# Substitutions in a nanobody directed at a DUF3471 domain-containing protein

The target was a DUF3471 domain-containing protein from Spirosomataceae, possibly a single domain of a longer chain.

Target sequence: MKALFLSALLMYTSAAVSPVSAHNTPNQASAFITADDKELQQYAGTYTFTENGTFQKLTITVEKGELYGQVDSNESYKLVKQSEPDSYKSTSTYGSVYTFTRDPNTKAVTGFRMKIMDYNLEGKKDKQ

Starting nanobody: QVQLVESGGGLVQAGGSLRLSCAASRRTVLIAVMAWFRQAPGKEREFVAKIRWLGGTTTYGDSVKGRFTISRDKGKNTVYLQMDSLKPEDTAVYYCAALSLSSLFSGNVEYDYWGQGTQVTVSS

A model of the two together, with the target as the first chain:
Amino acid sequence: MKALFLSALLMYTSAAVSPVSAHNTPNQASAFITADDKELQQYAGTYTFTENGTFQKLTITVEKGELYGQVDSNESYKLVKQSEPDSYKSTSTYGSVYTFTRDPNTKAVTGFRMKIMDYNLEGKKDKQ
Amino acid sequence: QVQLVESGGGLVQAGGSLRLSCAASRRTVLIAVMAWFRQAPGKEREFVAKIRWLGGTTTYGDSVKGRFTISRDKGKNTVYLQMDSLKPEDTAVYYCAALSLSSLFSGNVEYDYWGQGTQVTVSS
């Protein structure tokens, strides 16, 4: 595995692969995407809440193998995987729980539900 | 915004009952918790009771547990405080308070909406 300017791949993992180099990137290189980050990227993006009078936007990002969620302009919090599929709990003090929703045929992430303080809110993933 | 207006206060003899109401105009915000507080002259404000607006889970201050009951009617946007077995020590101005979902999400632990209060006087 060599990484030149053209492609900086990854840091790695595993046995299954071969030589992703350690350090292929010059100073201007972007962050590397690991295998864990790549799987988490399916959730990343912006989402619009269904009208609820309080919240408008959810922004999901991936950083260093973790999901982060930001509602509107509030603080971004880490989201911790739960036992249910596609379910993550915010590390904020009040612990909102997100369940991402998918198209049943394509399996693409298309939206979310959010449970907080007995409210069940929801939204759709914005198109790119 | 939400506006809170209390009613139902008055004068009552010890051992009697009163029911307070707090009407909430739920214009553009979701409410997480509604609460009652009270303040007697020269004393600090005291927590009385709270209720999770949708789930209905209740919590009471030790001085009123077993005598007071908080409830709400979601259709009328109103929270109630049923006060039974009243004592002169219950004499205070009673305030309705609300914690919005957005303030909760911002990490704010203080109630962000308050009513003007209603006087309860319990005579011996």
């Amino acid at each position: 595995m060599k990484a030149l300017f053209l492609s900086a791949l990854l840091m790695y993992t595993s046995a299954a692969v071969s030589p992703v180099s350690a350090h292929n990137t010059p100073n201007q290189a972007s962050a590397f995407i690991t295998a864990d980050d790549k799987e988490l990227q399916q959730y990343a993006g912006t989402y619009t809440f269904t009208e609820n009078g309080t919240f408008q936007k959810l922004t999901i990002t991936v950083e260093k193998g973790e999901l982060y969620g930001q509602v509107d302009s509030n603080e971004s919090y880490k989201l911790v995987k739960q036992s249910e599929p596609d379910s993550y709990k915010s590390t904020s003090t009040y612990g909102s729980v997100y369940t991402f929703t998918r198209d049943p045929n394509t399996k693409a992430v298309t939206g979310f539900r959010m449970k907080i303080m007995d409210y069940n809110l929801e939204g759709k993933k914005d198109k790119q | 915004q939400v506006q809170l207006v209390e009613s139902g206060g008055g004068l009552v003899q010890a051992g009697g009952s009163l029911r307070l109401s707090c009407a909430a105009s739920r214009r553009t915000v979701l409410i997480a918790v509604m609460a009652w507080f009270r303040q007697a002259p020269g004393k600090e404000r005291e927590f009385v009771a709270k209720i999770r607006w949708l789930g209905g889970t209740t919590t009471y201050g030790d001085s009123v547990k077993g005598r007071f009951t908080i409830s709400r009617d979601k259709g009328k946007n109103t929270v109630y405080l049923q006060m039974d077995s009243l004592k002169p020590e219950d004499t205070a101005v009673y305030y309705c308070a609300a914690l919005s979902l957005s303030s909760l999400f911002s990490g704010n632990v203080e109630y962000d909406y308050w009513g003007q209060g209603t006087q309860v006087t319990v005579s011996s």

The site on the target comprised strand residues V71, Y77, M114, I116, Y119 and L121, and loop residues T54, F55, N74, T93, Y94, M117 and D118. Numbering is sequential along each chain and follows no antibody scheme. Every structure and effect described here was computed by prediction, and none was measured.

The nanobody initially engaged the site with all three complementarity-determining regions (CDRs). CDR1 lay against target T54, M117 and Y119, CDR2 met the target stretch from M117 to Y119, and CDR3 covered a group of aromatic and aliphatic side chains. Each design was made from and compared with the baseline, the best design up to that point.

## Design 1: S106A

The CDR3 substitution S106A was predicted to be tolerated, with little change in rank. Serine only grazed target N74, as did alanine, suggesting that the hydroxyl contributed little. The starting nanobody remained the baseline.

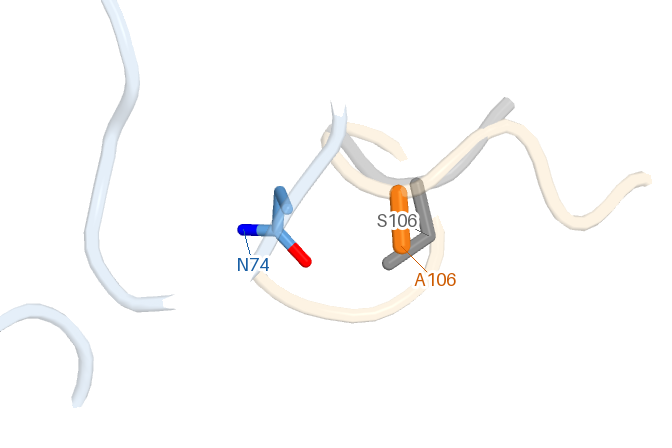
S106A beside target N74, with the old side chain gray, the new one orange and the target blue. Only one of the repeated predictions is pictured each time, with dashes for its possible hydrogen bonds; the text counts only contacts that most of the models share.

## Design 2: S102K

With S102K in CDR3, predicted binding was stronger. Lysine, although longer than serine and positively charged, made similarly marginal contact with target T54 and F55. The nanobody shifted on the target, but the local contacts did not explain the gain. K102 was carried forward.

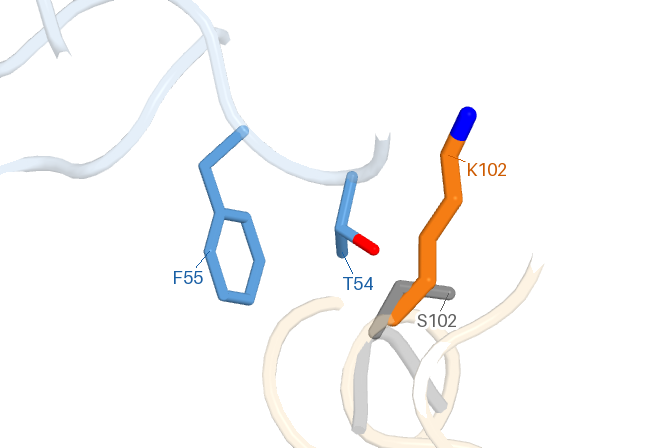
S102K with target T54 and F55.

## Design 3: A32Q, L101F and K102M

Combining A32Q in CDR1 with L101F and K102M in CDR3 was predicted to be severely damaging. In the baseline, A32 rested against target M117, L101 against target F55, I116, M117 and Y119, and K102 lay at the margin. The variant could not be placed reliably. Larger side chains at 32 and 101 may have crowded the interface, although their effects were not separated. None was kept.

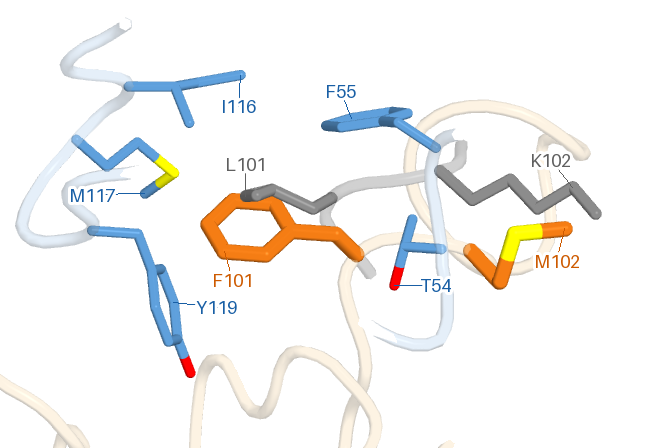
L101F and K102M among target T54, F55, I116, M117 and Y119.

## Design 4: N108S

N108S left predicted binding essentially unchanged. Neither polar side chain at this CDR3 position held a steady contact with the target. Nearby, binder F105 exchanged packing against target M114 for N74, with no evident net benefit, and the baseline stood.

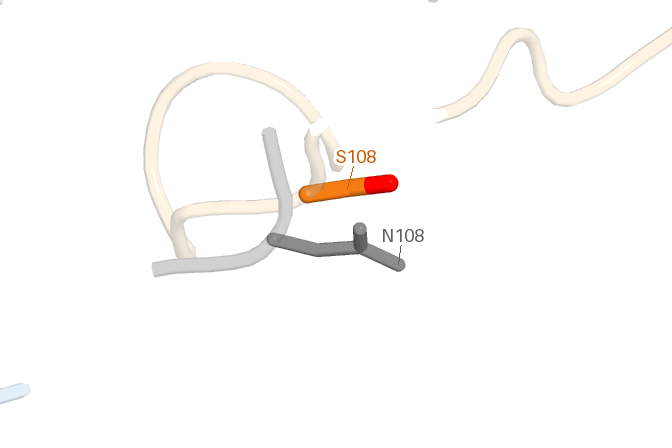
N108S, with no target residue near enough to be drawn.

## Design 5: I31E, G55S and L104M

The design carrying I31E, G55S and L104M ranked far lower and was discarded. I31 in CDR1 and G55 in CDR2 had formed backbone hydrogen bonds to target Y119 and D118, respectively, while L104 in CDR3 had lain against target Y94 and M117. No dependable arrangement emerged for the variant. A new negative charge or the loss of glycine's flexibility can disturb a loop, but any of the substitutions could have been responsible.

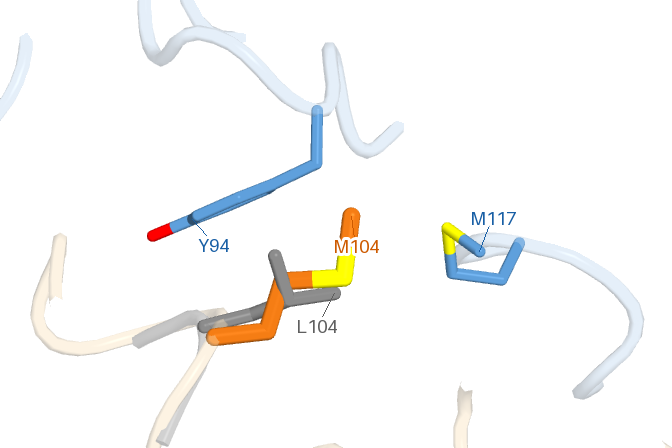
L104M with target Y94 and M117.

## Design 6: L104I

L104I was predicted to strengthen binding. Isoleucine preserved the contact with target Y94 and met I116 in place of M117. Binder L99 gained packing against target Y94, and binder F105 gained contact with target N74 and a backbone hydrogen bond to Y77. In exchange, F105 lost target I116, and binder L30 stopped packing against target T54.

Isoleucine branches at the β-carbon, closer to the backbone than leucine does, and this shape may have seated CDR3 better. The design became the baseline.

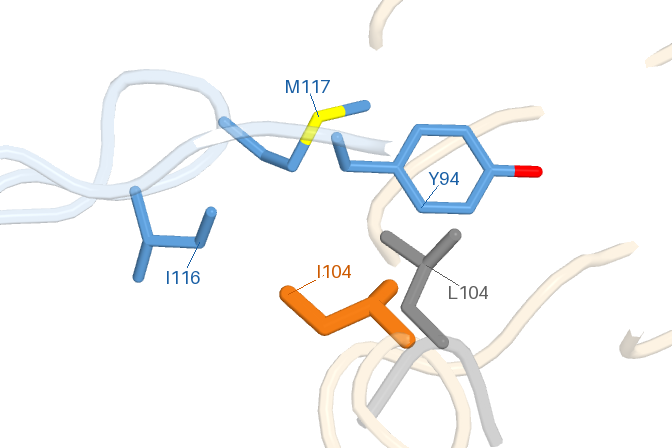
L104I with target Y94, I116 and M117.

## Design 7: R52S

Predicted binding was much weaker after R52S in CDR2. Arginine had packed against target M117 and formed a salt bridge with D118, whereas serine made no lasting contact. The nanobody moved, and several CDR3 contacts gained in Design 6 disappeared. Arginine's reach and positive charge probably helped anchor the whole interface, and R52 was retained.

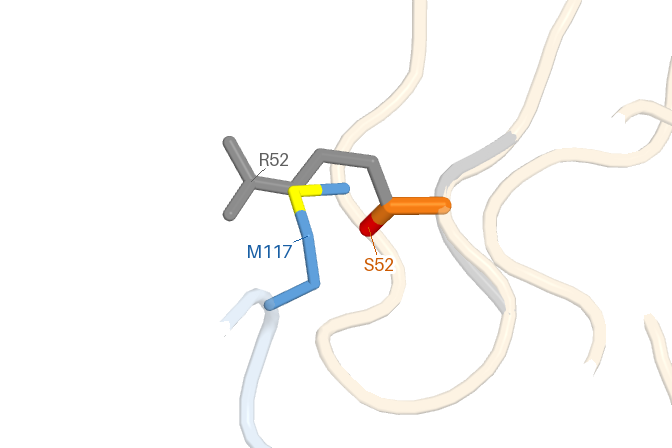
R52S near target M117, with the old binder laid onto the new pose.

## Design 8: L101V

L101V was predicted to weaken binding. Valine still met target F55, I116 and Y119 but no longer reached M117. The nanobody shifted, gaining some contacts while losing others, including binder L99's packing against target Y94 and the hydrogen bond to target Y77. Valine appeared too short to span this hydrophobic patch, and leucine stayed.

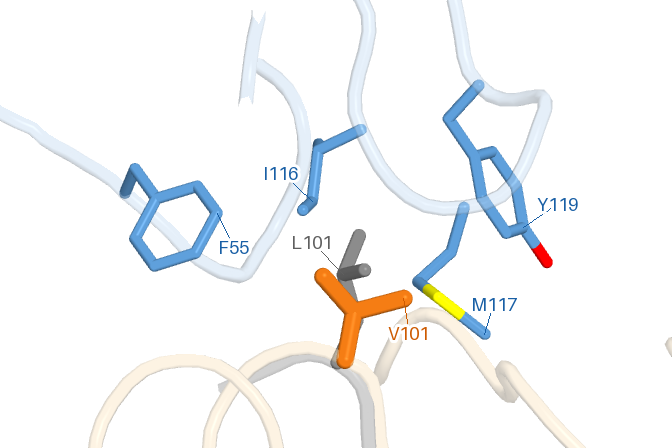
L101V among target F55, I116, M117 and Y119.

## Design 9: L30P, I104V and F105M

Together, L30P, I104V and F105M were predicted to be advantageous. Proline kept the CDR1 contact with target Y119, and valine added target M117 to Y94 and I116. M105 retained target F55, V71 and M114 and gained I116, giving up N74, S96 and the backbone hydrogen bond to Y77. Elsewhere, binder N108 gained a backbone hydrogen bond to target Y94, while binder L101 lost target M117.

Flexible methionine may have conformed better to the nonpolar surface, and proline may have stiffened CDR1, but no single substitution could be credited. All three entered the baseline.

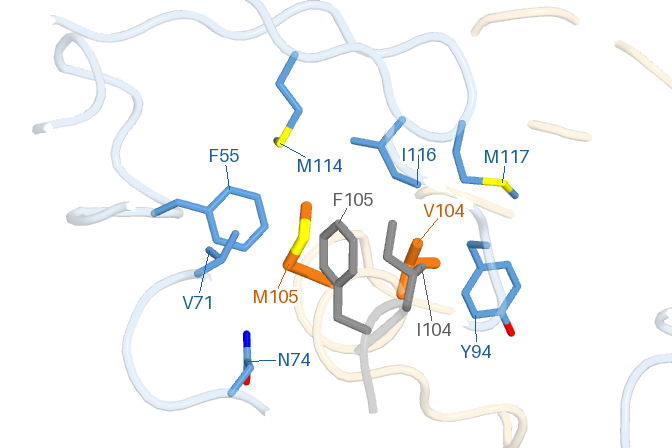
F105M and I104V with target F55, V71, Y94, M114, I116 and M117, the old binder laid onto the new pose.

## Design 10: L101Y, S106T and Y111R

The CDR3 substitutions L101Y, S106T and Y111R greatly weakened predicted binding and were dropped. L101 had packed against target F55 and Y119, whereas S106 had only brushed target N74 and Y77, and Y111 had no steady contact. The variant's position was uncertain. Tyrosine's bulk at 101 was a plausible cause, though not an isolated one.

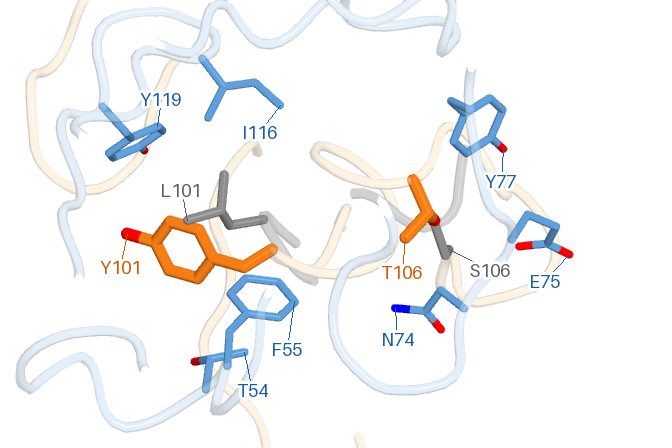
L101Y and S106T with target residues including F55, N74, Y77 and Y119.

## Design 11: L101W

On its own, L101W ranked far lower. Leucine's packing against target F55 and Y119 gave way to a complex that could not be modelled with confidence. Taken with the valine result, this suggested a space suited to a medium-sized side chain, which tryptophan overfilled. L101 was kept.

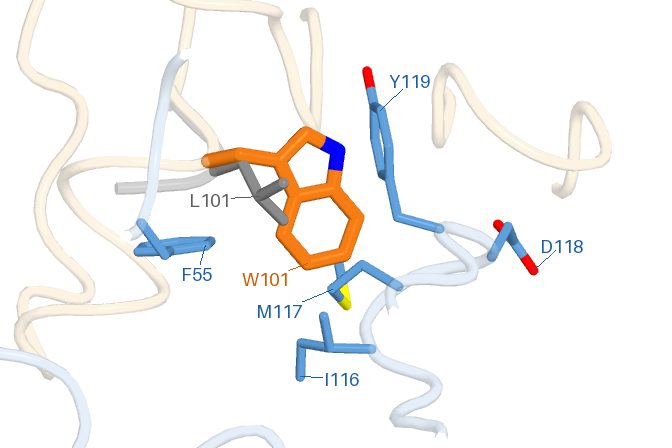
L101W with target F55 and I116 through Y119, the variant laid onto the earlier design's pose.

## Design 12: V104L and N108S

Pairing V104L with N108S was predicted to be highly damaging. Leucine met target Y94 and M117 and made a backbone hydrogen bond to Y94, but lost I116. In the shifted complex, S108 lacked asparagine's backbone bond to target Y94, and binder L99 lost its packing there. N108S had been tolerated before position 108 made that bond, so either substitution might have mattered here. The baseline was unchanged.

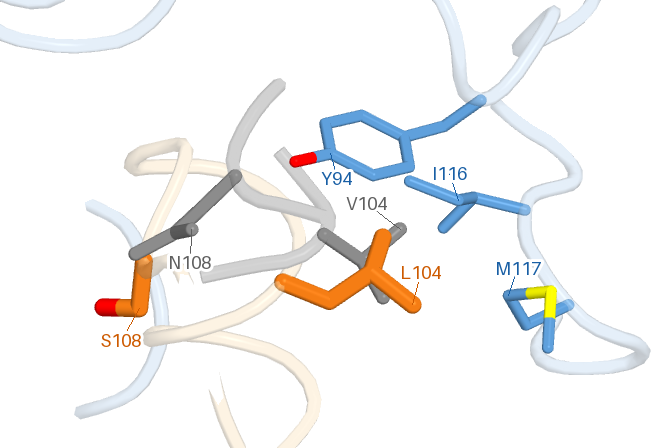
V104L and N108S with target Y94, I116 and M117.

## Design 13: P30L and V104L

Restoring two original leucines through P30L and V104L made predicted binding far weaker. L30 added target T54 and L121 to its contact with Y119, yet L104 again lacked target I116. The nanobody shifted, and binder L99 and N108 lost their interactions with target Y94. The parallel with Design 12 pointed to leucine at 104 as a poor fit, without excluding a role for position 30. Neither reversion was adopted.

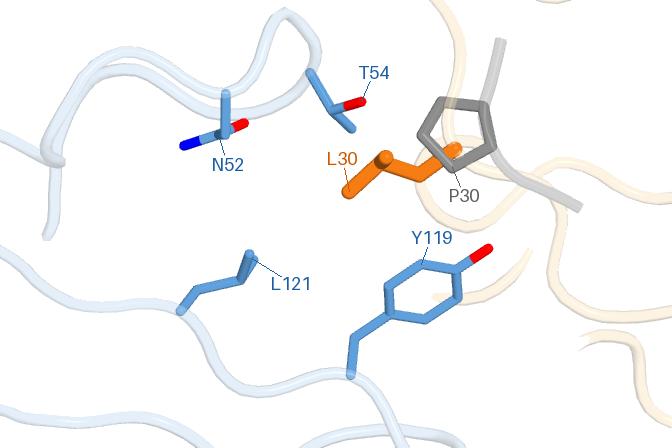
P30L with target N52, T54, Y119 and L121.

## Design 14: S106I

S106I was predicted to weaken binding sharply. Isoleucine packed against target N74, where serine had only skimmed N74 and Y77, so the contacts offered no clear explanation. A bulky, nonpolar side chain may have been unsuitable beside the polar asparagine. Serine remained in the baseline.

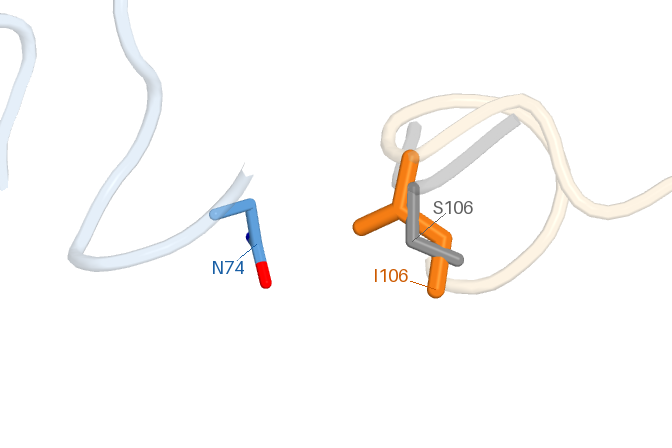
S106I beside target N74.

## Design 15: I31T and Y111G

With I31T and Y111G, the design ranked far below the baseline and was set aside. I31 had made a backbone hydrogen bond to target Y119, Y111 had no stable target partner, and the variant had no reliable placement. Either side chain might have supported the shape of its own loop, an effect that target contacts would not reveal.

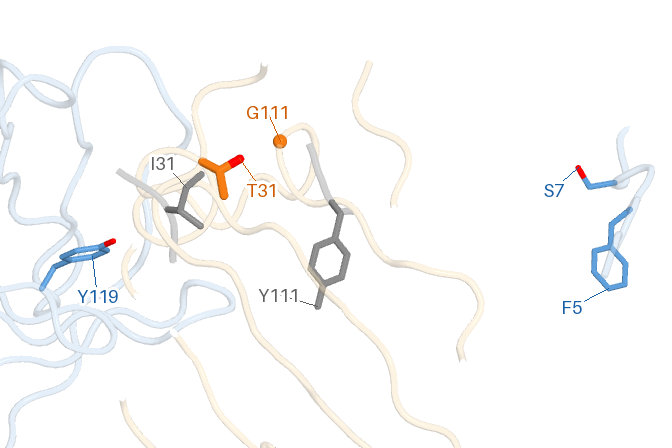
I31T and Y111G with target F5, S7 and Y119.

## Design 16: R52S, L99P and S106R

A large loss of predicted binding followed R52S, L99P and S106R. The substitutions removed the arginine that paired with target D118, replaced the leucine lying against target Y94, and introduced a long, charged side chain near target N74. No trustworthy complex resulted. R52S had been very damaging alone and may have sufficed. None was carried forward.

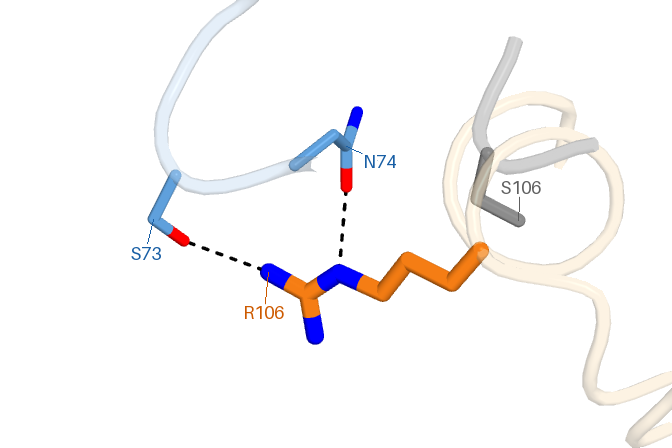
S106R with target S73 and N74.

## Design 17: V33I and S106A

The combination of V33I in CDR1 and S106A ranked higher. Longer by one carbon, isoleucine turned a glancing contact with target M117 into packing. A106 formed a backbone hydrogen bond to target Y77, which serine had scarcely touched. The neutrality of S106A in Design 1 hinted that V33I mattered, but the background had since changed and both may have contributed. Both joined the baseline.

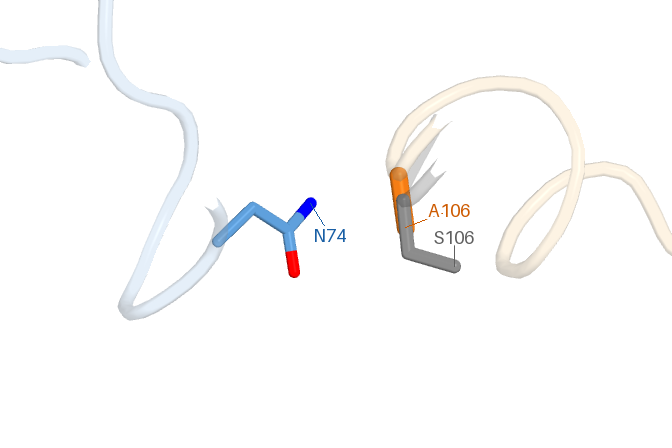
S106A next to target N74.

## Design 18: V104I, N108T and V109L

Predicted binding was weaker with V104I, N108T and V109L in CDR3. Isoleucine added target M117 to the Y94 and I116 contacts that valine made in this baseline, while positions 108 and 109 remained peripheral. However, binder L99 lost its packing against target Y94, and binder A106 and G107 lost backbone hydrogen bonds to target Y77 and T93. Added bulk may have displaced the loop. The substitutions were not kept.

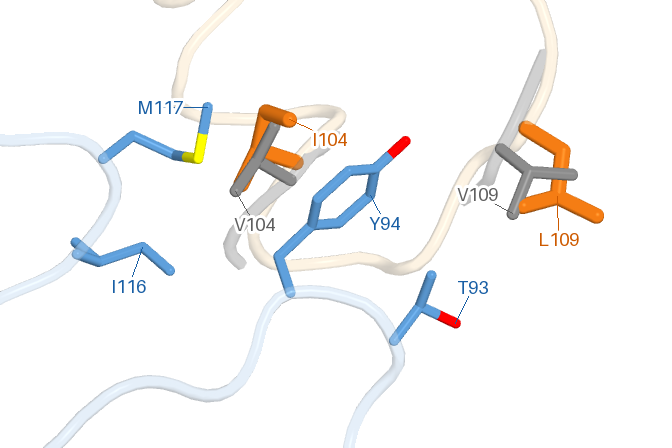
V104I and V109L with target T93, Y94, I116 and M117.

## The final design

Design 17 was the best overall. It carried L30P, V33I, S102K, L104V, F105M and S106A, ranked far above the starting nanobody and had a confidently predicted interface.

Final sequence: QVQLVESGGGLVQAGGSLRLSCAASRRTVPIAIMAWFRQAPGKEREFVAKIRWLGGTTTYGDSVKGRFTISRDKGKNTVYLQMDSLKPEDTAVYYCAALSLKSVMAGNVEYDYWGQGTQVTVSS

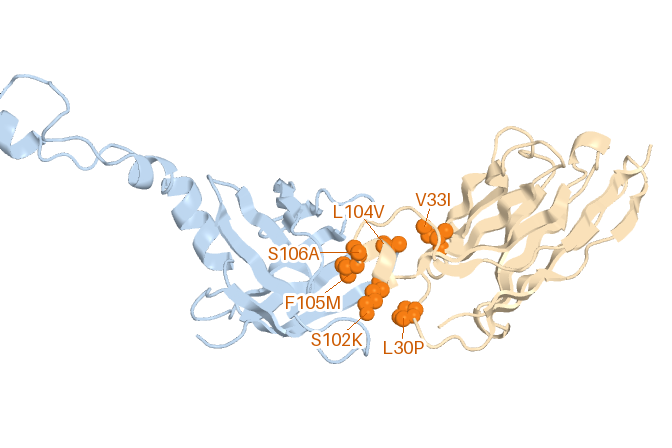
The final complex, with the target pale blue, the binder pale orange and side chains that differ from the start as orange spheres.

## What the predictions favored

The favored interface centered on closely fitted, nonpolar CDR3 side chains: L101 against target F55 and Y119, V104 against target Y94 and I116, M105 against target F55, V71, M114 and I116, and L99 against target Y94. Leucine was the best residue tried at 101. Position 104 favored β-branching, although valine, like M105 and P30, was introduced only in combination. Lysine outranked serine at 102 and ultimately lay against target F55.

Around this patch, the predictions favored a long, positive arginine at 52 opposite target D118, with A32 and I33 against target M117, and P30 and L54 against target Y119. Backbone hydrogen bonds from binder I31, G55, A106 and G107 completed the interface, and position 106 was best kept small.

The clearest changes to avoid were replacing R52 with a short neutral residue, shrinking or greatly enlarging L101, returning to leucine at 104, and placing a bulky side chain at 106. Substitutions at 31, 32, 55, 99 and 111 appeared only in combinations predicted to be damaging, so they warranted caution, although their individual effects remained unknown.